Q: The target, a CcdB family protein from Alteromonadaceae, is: MNFTQFSLCEAYEQRLVILTNTLFNDVESILVAPIQIQAERILIKGLQIPLIINDTNCYVDLLDIATISKKNIKPVACSDLSEYRTAIKAGLDLLIDGF

The starting binder, an antibody Fv, is: VH: QVQLQQSGAELVKPGASVKLSCKASGYISTRRIMYWVKQRPGQGLEWIGEINFNNGNTNFNEKFKSKATLTVDKSSSTAYMQLSSLTSEDSAVYYCTRGPTFDYWGQGTLVTVSA VL: DIQMTQSPASLSVSVGETVTITCRASENIDNGLAWYQQKQGKSPQLLVYAADYLDDGVPSRFSGSGSGTQYSLKINSLQSEDFGSYYCQHLEIGSYTFGGGTKLEIK

Predicted complex (target, then binder):
């Protein structure tokens, strides 16, 4: 099964954004991060990336990244989060490099 | 196998409050989100709101924001919905369901508001 | 807010016929659409998600199609157990709006 980087999927009853580059469509494990409702929470700058879906404040939670088997994903609405690439990559750099 | 077991039917008076429960059993993720849906007799379905078991975060249909309060008890894997200031418009069957694809539903709880 | 307009409101049909139910969204929903069946006195059951993916265990006589603002559920060779109500739904964070429903009755 093929996947698209920065698209949304469902697995384990959560909405997830796919972070693994689509060039690696032969792998069985993919890197993902959950999409959470922000509600009234103050986000951790740089590591919880704010976004808006249907006028609802959400965030990509890079503090909760994981790998999953691509066999377990379900497609969800075709939301393309590639506009958040720079913020997401900066957050991953922050996690790994500290800056 | 996940199963959603809802509390029994309620007969209540206008102005009162009622607290409905939905217990999940089987495999339970701490990141599970529970959704609540209303269905009035002979009418369609309305989404009420959702609650995250992990952090207690909620999101509501604006129509229900002042009507419903959602809570969870992680230790018992149970979600709760309290409906306040009940009127005849609140007489309905209330479902809990899991998401994001609403592929499992509780059996529903009938709430009847009668003077 | 996204509105979902479902048609027809009711159908009277015979076993063996092919049925199409339509659902229109007030704006593009990018295939974020599900279909449900609800039999009298029972909970809704998921049939289709993401516009055209069949849920596990759903008979292949059911199919979903569409894109953008226009979506359809098709039932080929209707069976007696298919009578009941059908609902479409915009299925996305912040909007879980259901259509008004279609009641499918035996002729």
């Amino acid at each position: 099964m093929n996947f698209t980087q920065f698209s949304l999927c469902e697995a384990y009853e959560q909405r997830l954004v796919i972070l693994t580059n689509t060039l690696f469509n032969d792998v069985e494990s993919i890197l993902v991060a959950p999409i959470q409702i922000q509600a009234e929470r103050i986000l951790i700058k740089g590591l919880q990336i704010p976004l808006i879906i249907n006028d609802t404040n959400c965030y990509v939670d890079l503090l909760d990244i994981a790998t999953i088997s691509k066999k377990n994903i379900k497609p969800v609405a075709c939301s393309d989060l590639s506009e958040y690439r720079t913020a997401i990559k900066a957050g991953l750099d922050l996690l790994i490099d500290g800056f | 196998q996940v199963q959603l077991q809802q509390s029994g039917a309620e007969l209540v008076k206008p102005g009162a409050s009622v607290k409905l429960s939905c217990k999940a059993s089987g495999y339970i993720s701490t990141r599970r989100i529970m959704y609540w849906v209303k269905q009035r007799p002979g009418q369609g379905l309305e989404w009420i709101g959702e609650i995250n078991f992990n952090n207690g975060n909620t999101n509501f249909n604006e129509k229900f924001k002042s009507k419903a309060t959602l809570t969870v008890d992680k230790s018992s894997s149970t979600a709760y919905m309290q409906l306040s200031s009940l009127t005849s418009e609140d007489s309905a069957v209330y479902y809990c369901t899991r998401g994001p694809t609403f592929d499992y539903w509780g059996q529903g709880t009938l709430v009847t508001v009668s003077a | 807010d996204i509105q979902m307009t479902q048609s027809p409101a009711s159908l009277s049909v015979s076993v063996g016929e092919t049925v199409t139910i339509t659902c229109r969204a007030s704006e593009n929903i990018d295939n974020g659409l599900a279909w449900y069946q609800q039999k009298q006195g029972k909970s809704p059951q998921l049939l289709v998600y993401a516009a055209d993916y069949l849920d596990d265990g759903v008979p292949s006589r059911f199919s979903g199609s569409g894109s953008g603002t226009q979506y359809s559920l098709k039932i080929n060779s209707l069976q007696s157990e298919d009578f009941g109500s059908y609902y479409c739904q915009h299925l996305e964070i912040g909007s879980y709006t259901f259509g008004g429903g279609t009641k499918l009755e035996i002729k």

Where do they meet?

A: Heavy-chain loops face target E10 to R15, Q36 to R41, D64 and K74, while the light chain covers target R15, I53 to C58 and K74 to S79. Numbering is sequential along each chain. All structures and binding effects here are predicted, and none is measured.

Q: Light-chain L91H replaces a leucine grazing target R15. The variant and the baseline, meaning the best design so far, should bind about equally. True or false?

A: True, by prediction, so the baseline stays. Histidine also only grazes R15, probably too lightly to matter, though hydrogen bonds to target K74 and S79 disappear elsewhere.

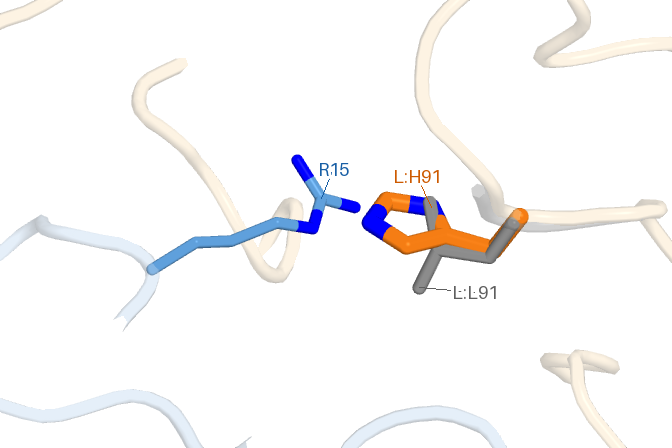
Light-chain L91H beside target R15, with the old side chain gray, the new one orange and target residues blue. Throughout, dashed lines are the polar contacts of just the one model drawn; a bond that most other predictions lack is treated as absent in the text.

Q: Light-chain D30 lies against target C78, hydrogen bonding backbone to backbone. Might D30N be expected to bind more poorly?

A: No, it should bind better, and it becomes the baseline. Asparagine keeps the same contacts, so they do not explain the gain. A neutral polar group may suit this spot better than a charge.

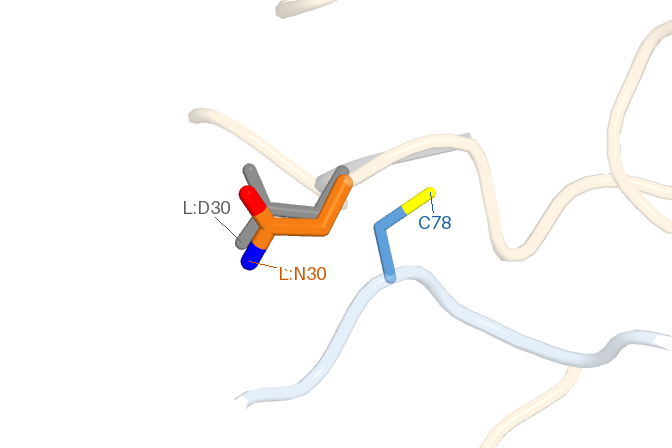
Light-chain D30N beside target C78.

Q: Heavy-chain P100 rests on target E10, E13, Q14 and R15, and heavy-chain T101 hydrogen bonds to E10. Does P100V/T101L bind more tightly?

A: Yes, tighter binding is predicted, and both mutations are kept. Valine covers the same residues, while leucine gives up the E10 bonds and leans on target K74. Burying the lysine's hydrocarbon stem may help, but neither mutation is isolated.

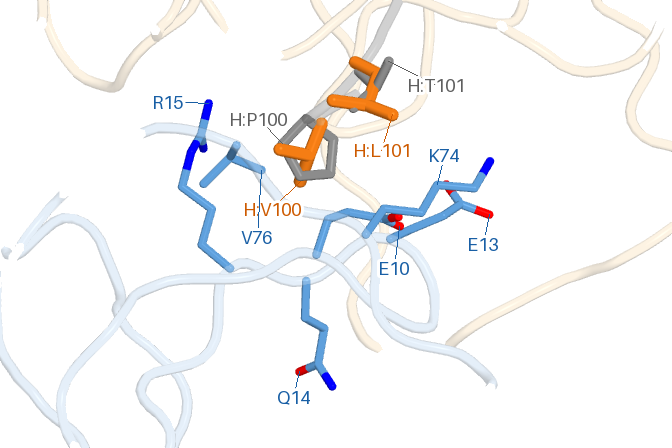
Heavy-chain P100V/T101L with target E10, E13, Q14, R15, K74 and V76.

Q: Heavy-chain Y27I/L101R comes with light-chain Y53F. Y27 has no stable contact, L101 touches target K74, and Y53 touches target P75. Is affinity gained or lost?

A: Predicted affinity falls, and the baseline stays. I27 remains unengaged and F53 keeps P75. Arginine forms a salt bridge with target E10 but sits near the positive K74, and light-chain N30 loses target C78. Either could contribute.

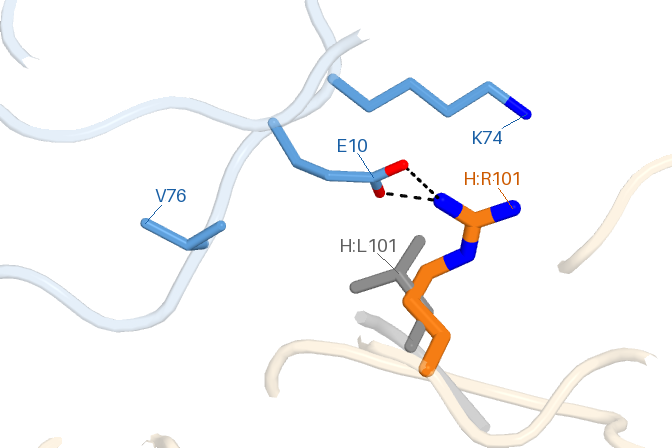
Heavy-chain L101R among target E10, K74 and V76.

Q: Light-chain Y49 lies on target K74 and P75, and light-chain Y53 on P75. Does Y49W/Y53N improve recognition?

A: No, modelled recognition is far worse, and the variant is dropped. It yields no reliable binding arrangement, so its contacts cannot be read. Enlarging one ring and removing the other may spoil the fit around the proline.

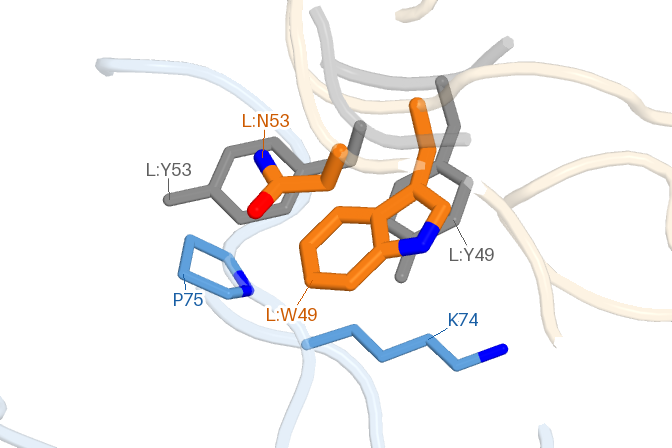
Light-chain Y49W/Y53N with target K74 and P75.

Q: Light-chain N30 holds target C78 through packing and a backbone bond. True or false: N30I would outperform the baseline.

A: False, it is predicted to underperform, so asparagine stays. Both contacts survive, leaving the cause unclear. With aspartate also poorer, the position seems to prefer an uncharged polar side chain.

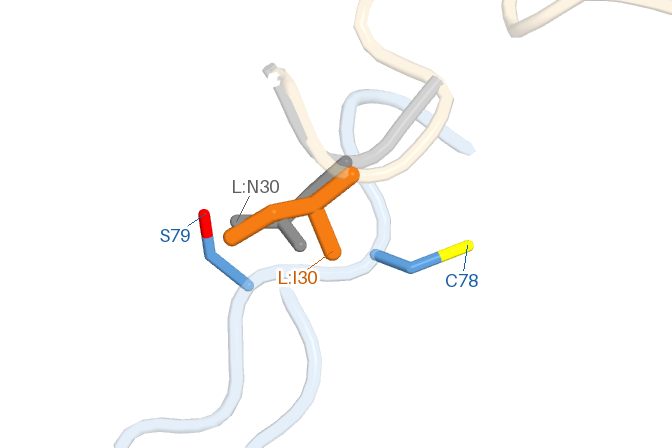
Light-chain N30I beside target C78 and S79.

Q: Heavy-chain Y27F/N52S joins light-chain G32N. Y27 is unengaged, N52 brushes target Q36, and G32 brushes target A77. Is it true that variant and baseline bind about equally?

A: No, computed binding is far worse, and nothing is kept. F27 reaches target E13, S52 loses contact, and N32 bonds to the backbone of A77. Meanwhile heavy-chain R31 loses target Q14 and D64, and heavy-chain N59 loses target I37. The new contacts may come at the cost of shifting the antibody.

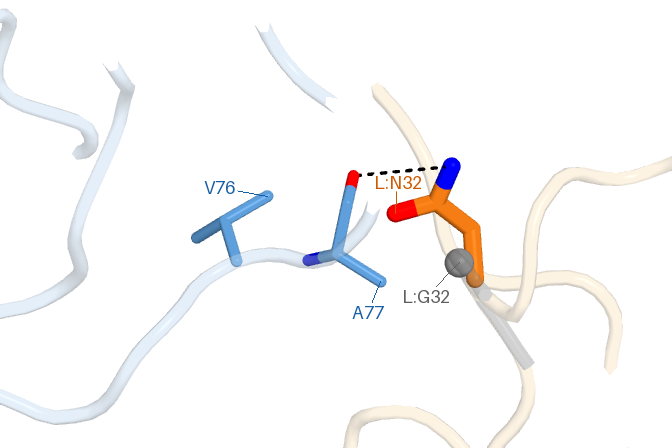
Light-chain G32N beside target V76 and A77.

Q: Light-chain E92 rests on target I53, and light-chain S95 skims target N54. Might E92D/S95G bind more poorly?

A: Yes, poorer binding is expected, so the baseline stands. Aspartate leaves I53 for a salt bridge with target R15, a hydrogen bond to N54 and contact with target A77. Glycine makes no lasting contact and may loosen the loop.

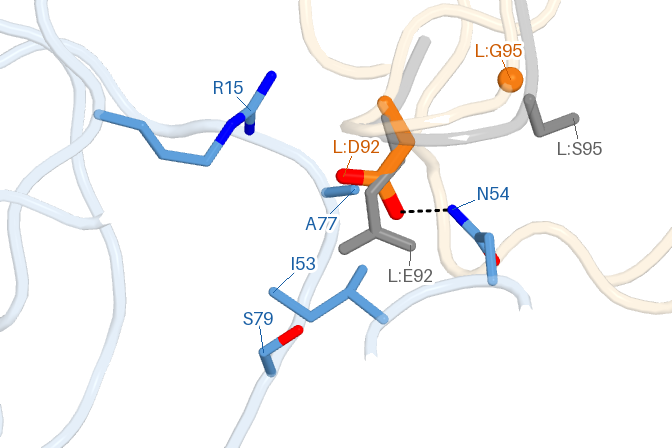
Light-chain E92D/S95G with target R15, I53, N54, A77 and S79.

Q: Heavy-chain R31 bonds to target Q14 and pairs with target D64, while light-chain L91 has no firm contact. Does heavy-chain R31K with light-chain L91V bind more tightly?

A: Yes, by prediction, and this is the new baseline. Lysine keeps the D64 salt bridge but releases Q14, and valine meets target V76. Heavy-chain V100 gains a backbone bond to target E10, and heavy-chain D103 pairs with target K74. The smaller residues may let the loops settle closer.

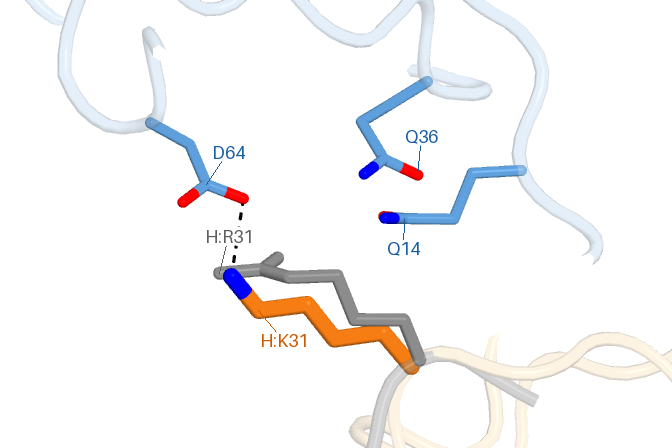
Heavy-chain R31K with target Q14, Q36 and D64.

Q: Heavy-chain V100Y comes with light-chain I93L/S95N. V100 contacts target E10, Q14, R15 and V76; I93 sits among target R15, I37, I53, T56 and C58; S95 skims target N54. Does affinity rise or fall?

A: It is predicted to fall, and the variant is set aside. Leucine adds target I35 and N95 still skims N54, but tyrosine loses Q14 and light-chain Y96 loses its bond to R15. The larger ring may crowd that area.

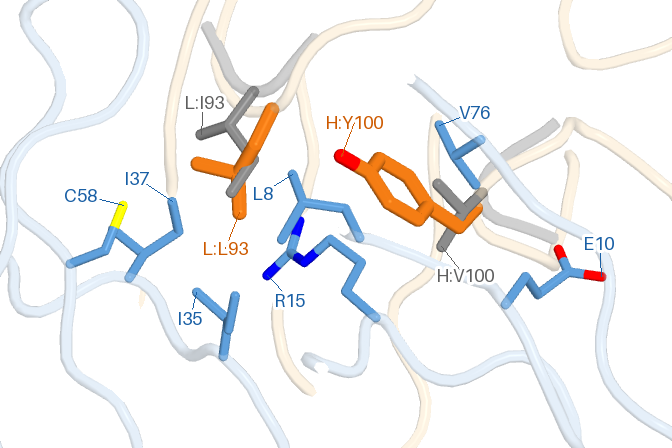
Light-chain I93L and heavy-chain V100Y with target L8, E10, R15, I35, I37, C58 and V76.

Q: Does light-chain E92D alone, replacing the glutamate on target I53, improve recognition?

A: No, predicted recognition is about the same, and the baseline stays. Aspartate bonds to target N54, while light-chain I93 trades target I37 for L8 and I35. This even exchange points to S95G in the earlier loss, although the baseline has since changed.

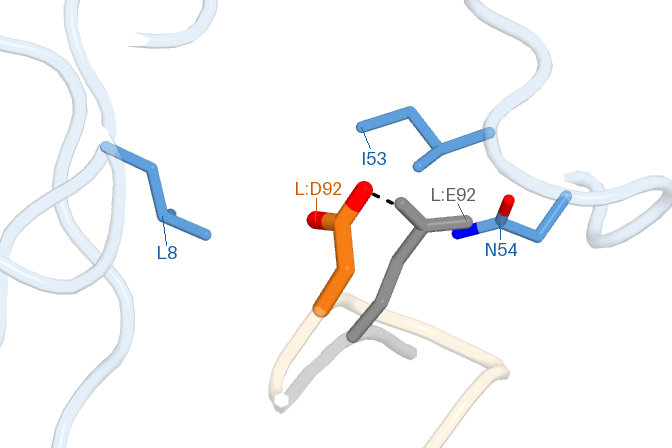
Light-chain E92D with target L8, I53 and N54.

Q: Heavy-chain D103 and light-chain D55 both pair with target K74, and D103 lies near the negative target E10. True or false: heavy-chain D103E with light-chain D55E would outperform the baseline.

A: True, according to the prediction, and both carry forward. The salt bridges persist, as does the nearness to E10. Longer acids may reach the lysine more comfortably, though the contacts do not establish that.

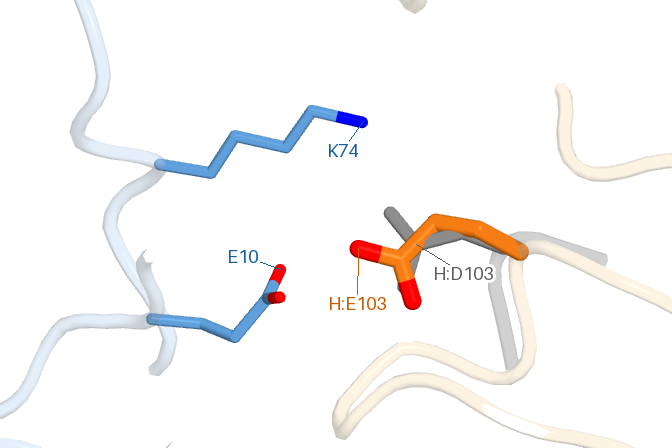
Heavy-chain D103E with target E10 and K74.

Q: Heavy-chain N52 brushes target Q36. Claim: N52Q and the baseline bind about equally.

A: True as modelled, so the baseline stands. Glutamine hydrogen bonds to Q36, and heavy-chain E50 pairs with target R15, while light-chain A50 loses target V76. The new bonds may do little more than replace bonds to water.

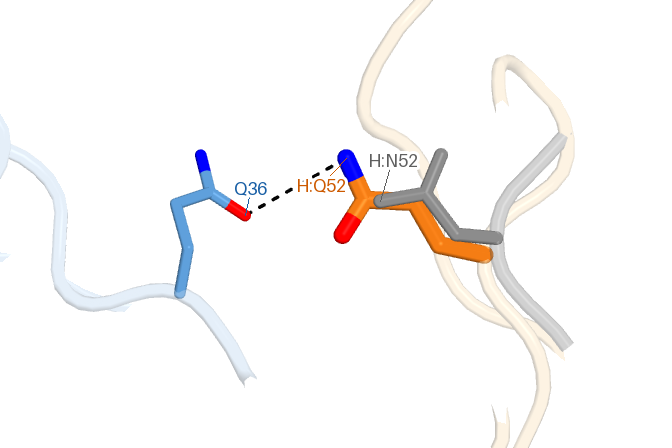
Heavy-chain N52Q beside target Q36.

Q: Heavy-chain S29 is unengaged, and light-chain E92 rests on target I53. Might heavy-chain S29F with light-chain E92D bind more poorly?

A: No, binding should be similar, and neither is adopted. Phenylalanine finds no partner, and aspartate again bonds to target N54. Heavy-chain Y35 and E50 engage target R15, but lost packing on target I37, T56 and V76 may offset that.

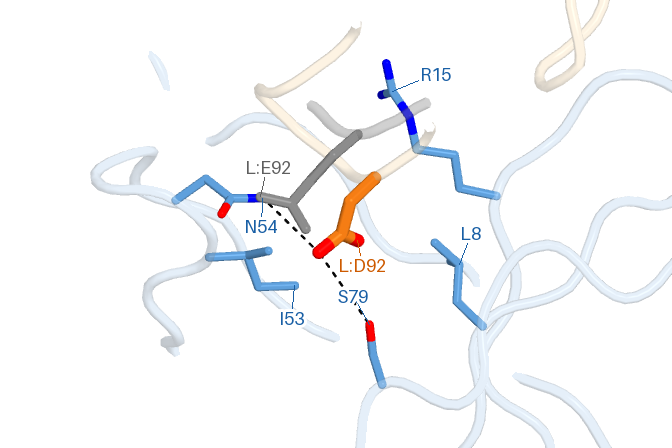
Light-chain E92D with target L8, R15, I53, N54 and S79.

Q: Heavy-chain R32F/T58S changes residues with no stable contact, and light-chain E92D again replaces the glutamate on target I53. Is binding tighter?

A: Yes, it is predicted to be, and all three enter the baseline. F32 lies on target E13, S58 grazes target I37, and D92 bonds to target N54. Heavy-chain I33, Y35 and E50 close around target R15. Since E92D alone was neutral, the heavy-chain mutations seem the likelier source.

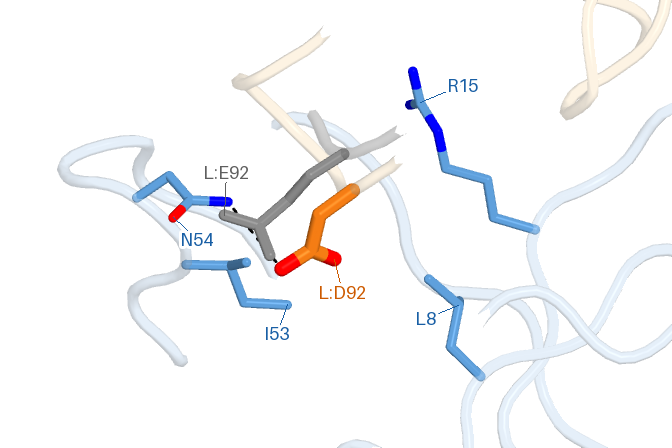
Light-chain E92D with target L8, R15, I53 and N54.

Q: Heavy-chain F32 covers target E13, and light-chain Y49 covers target K74 and P75. Does heavy-chain F32K with light-chain Y49L gain or lose affinity?

A: It suffers a large predicted loss and is dropped. Lysine scarcely reaches E13 despite their opposite charges. Leucine keeps K74 and P75, but heavy-chain I33, Y35 and E50 all release target R15. Either ring may have helped position the antibody.

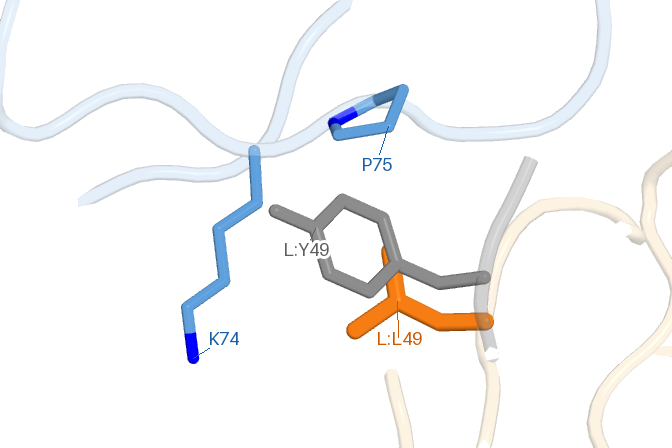
Light-chain Y49L with target K74 and P75.

Q: Light-chain Y49 lies on target K74 and P75, and light-chain S95 on target N54. Does Y49S/S95T improve recognition?

A: No, computed recognition worsens, and the baseline stays. Threonine keeps N54, but serine loses K74 and only grazes P75. Heavy-chain I33 also leaves target R15. The missing tyrosine surface is a plausible cause.

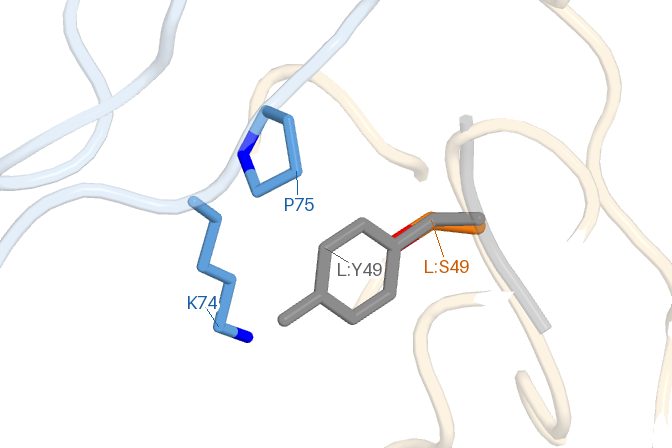
Light-chain Y49S with target K74 and P75.

Q: Heavy-chain N57F joins light-chain A50V/Y96W. N57 touches target A39, A50 touches target P75, and Y96 bonds to target R15. Would this variant outperform the baseline?

A: No, it is predicted to do far worse and is dropped. F57 moves onto target R41, and V50 adds target V76. W96 loses the R15 bond and merely brushes target I37, while heavy-chain I33 and Y35 also lose R15. The added bulk may pry the interface open.

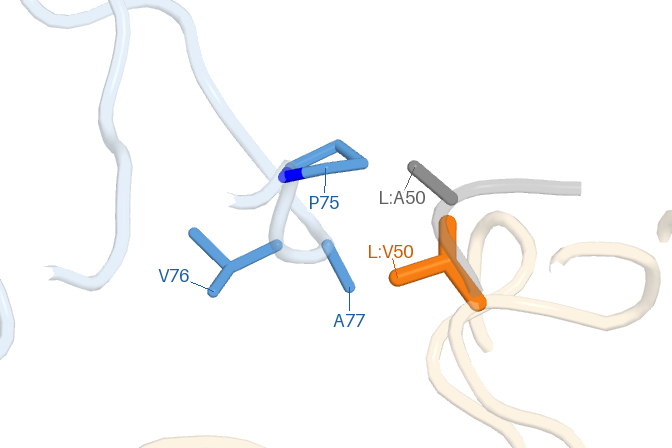
Light-chain A50V with target P75, V76 and A77.

Q: Which design is best overall?

A: The one carrying heavy-chain R31K/R32F/T58S/P100V/T101L/D103E and light-chain D30N/D55E/L91V/E92D. It is predicted to bind far better than the start, with a confidently modelled interface.

Its sequence is: VH: QVQLQQSGAELVKPGASVKLSCKASGYISTKFIMYWVKQRPGQGLEWIGEINFNNGNSNFNEKFKSKATLTVDKSSSTAYMQLSSLTSEDSAVYYCTRGVLFEYWGQGTLVTVSA VL: DIQMTQSPASLSVSVGETVTITCRASENINNGLAWYQQKQGKSPQLLVYAADYLEDGVPSRFSGSGSGTQYSLKINSLQSEDFGSYYCQHVDIGSYTFGGGTKLEIK

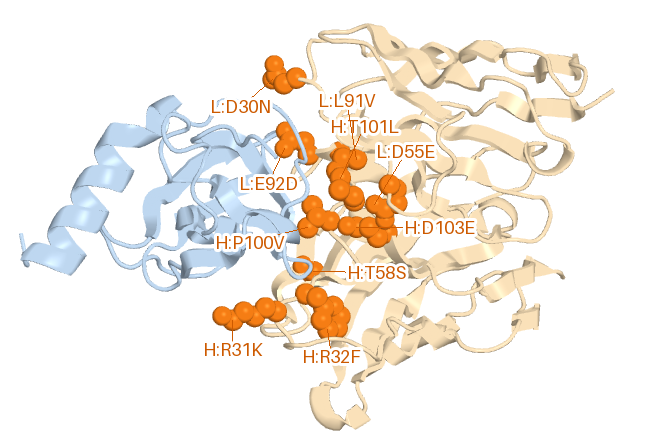
The whole final complex, with the target pale blue, the binder pale orange and side chains that differ from the start as orange spheres.

Q: What does this target want from a binder?

A: The predictions favor surrounding two positive target residues. R15 takes packing from heavy-chain I33 and V100 and light-chain I93, hydrogen bonds from heavy-chain Y35 and light-chain Y96, and a salt bridge from heavy-chain E50. K74 takes glutamates at heavy-chain 103 and light-chain 55, with heavy-chain L101 alongside.

They also favor light-chain tyrosines 49 and 53 over target P75, neutral polar light-chain N30 at target C78, and compact, nonpolar light-chain V91 at target V76. Hydrophobic light-chain I93 sits among target L8, I35 and I53. Heavy-chain K31 supplies a positive charge for target D64, and heavy-chain F32 and R98 meet target E13 with a ring and a salt bridge.

The predictions discourage replacing light-chain Y49, putting a positive charge beside target K74, and adding bulk around target R15, though all these lessons come from combined mutations. An extra hydrogen bond or salt bridge does not by itself ensure better predicted binding.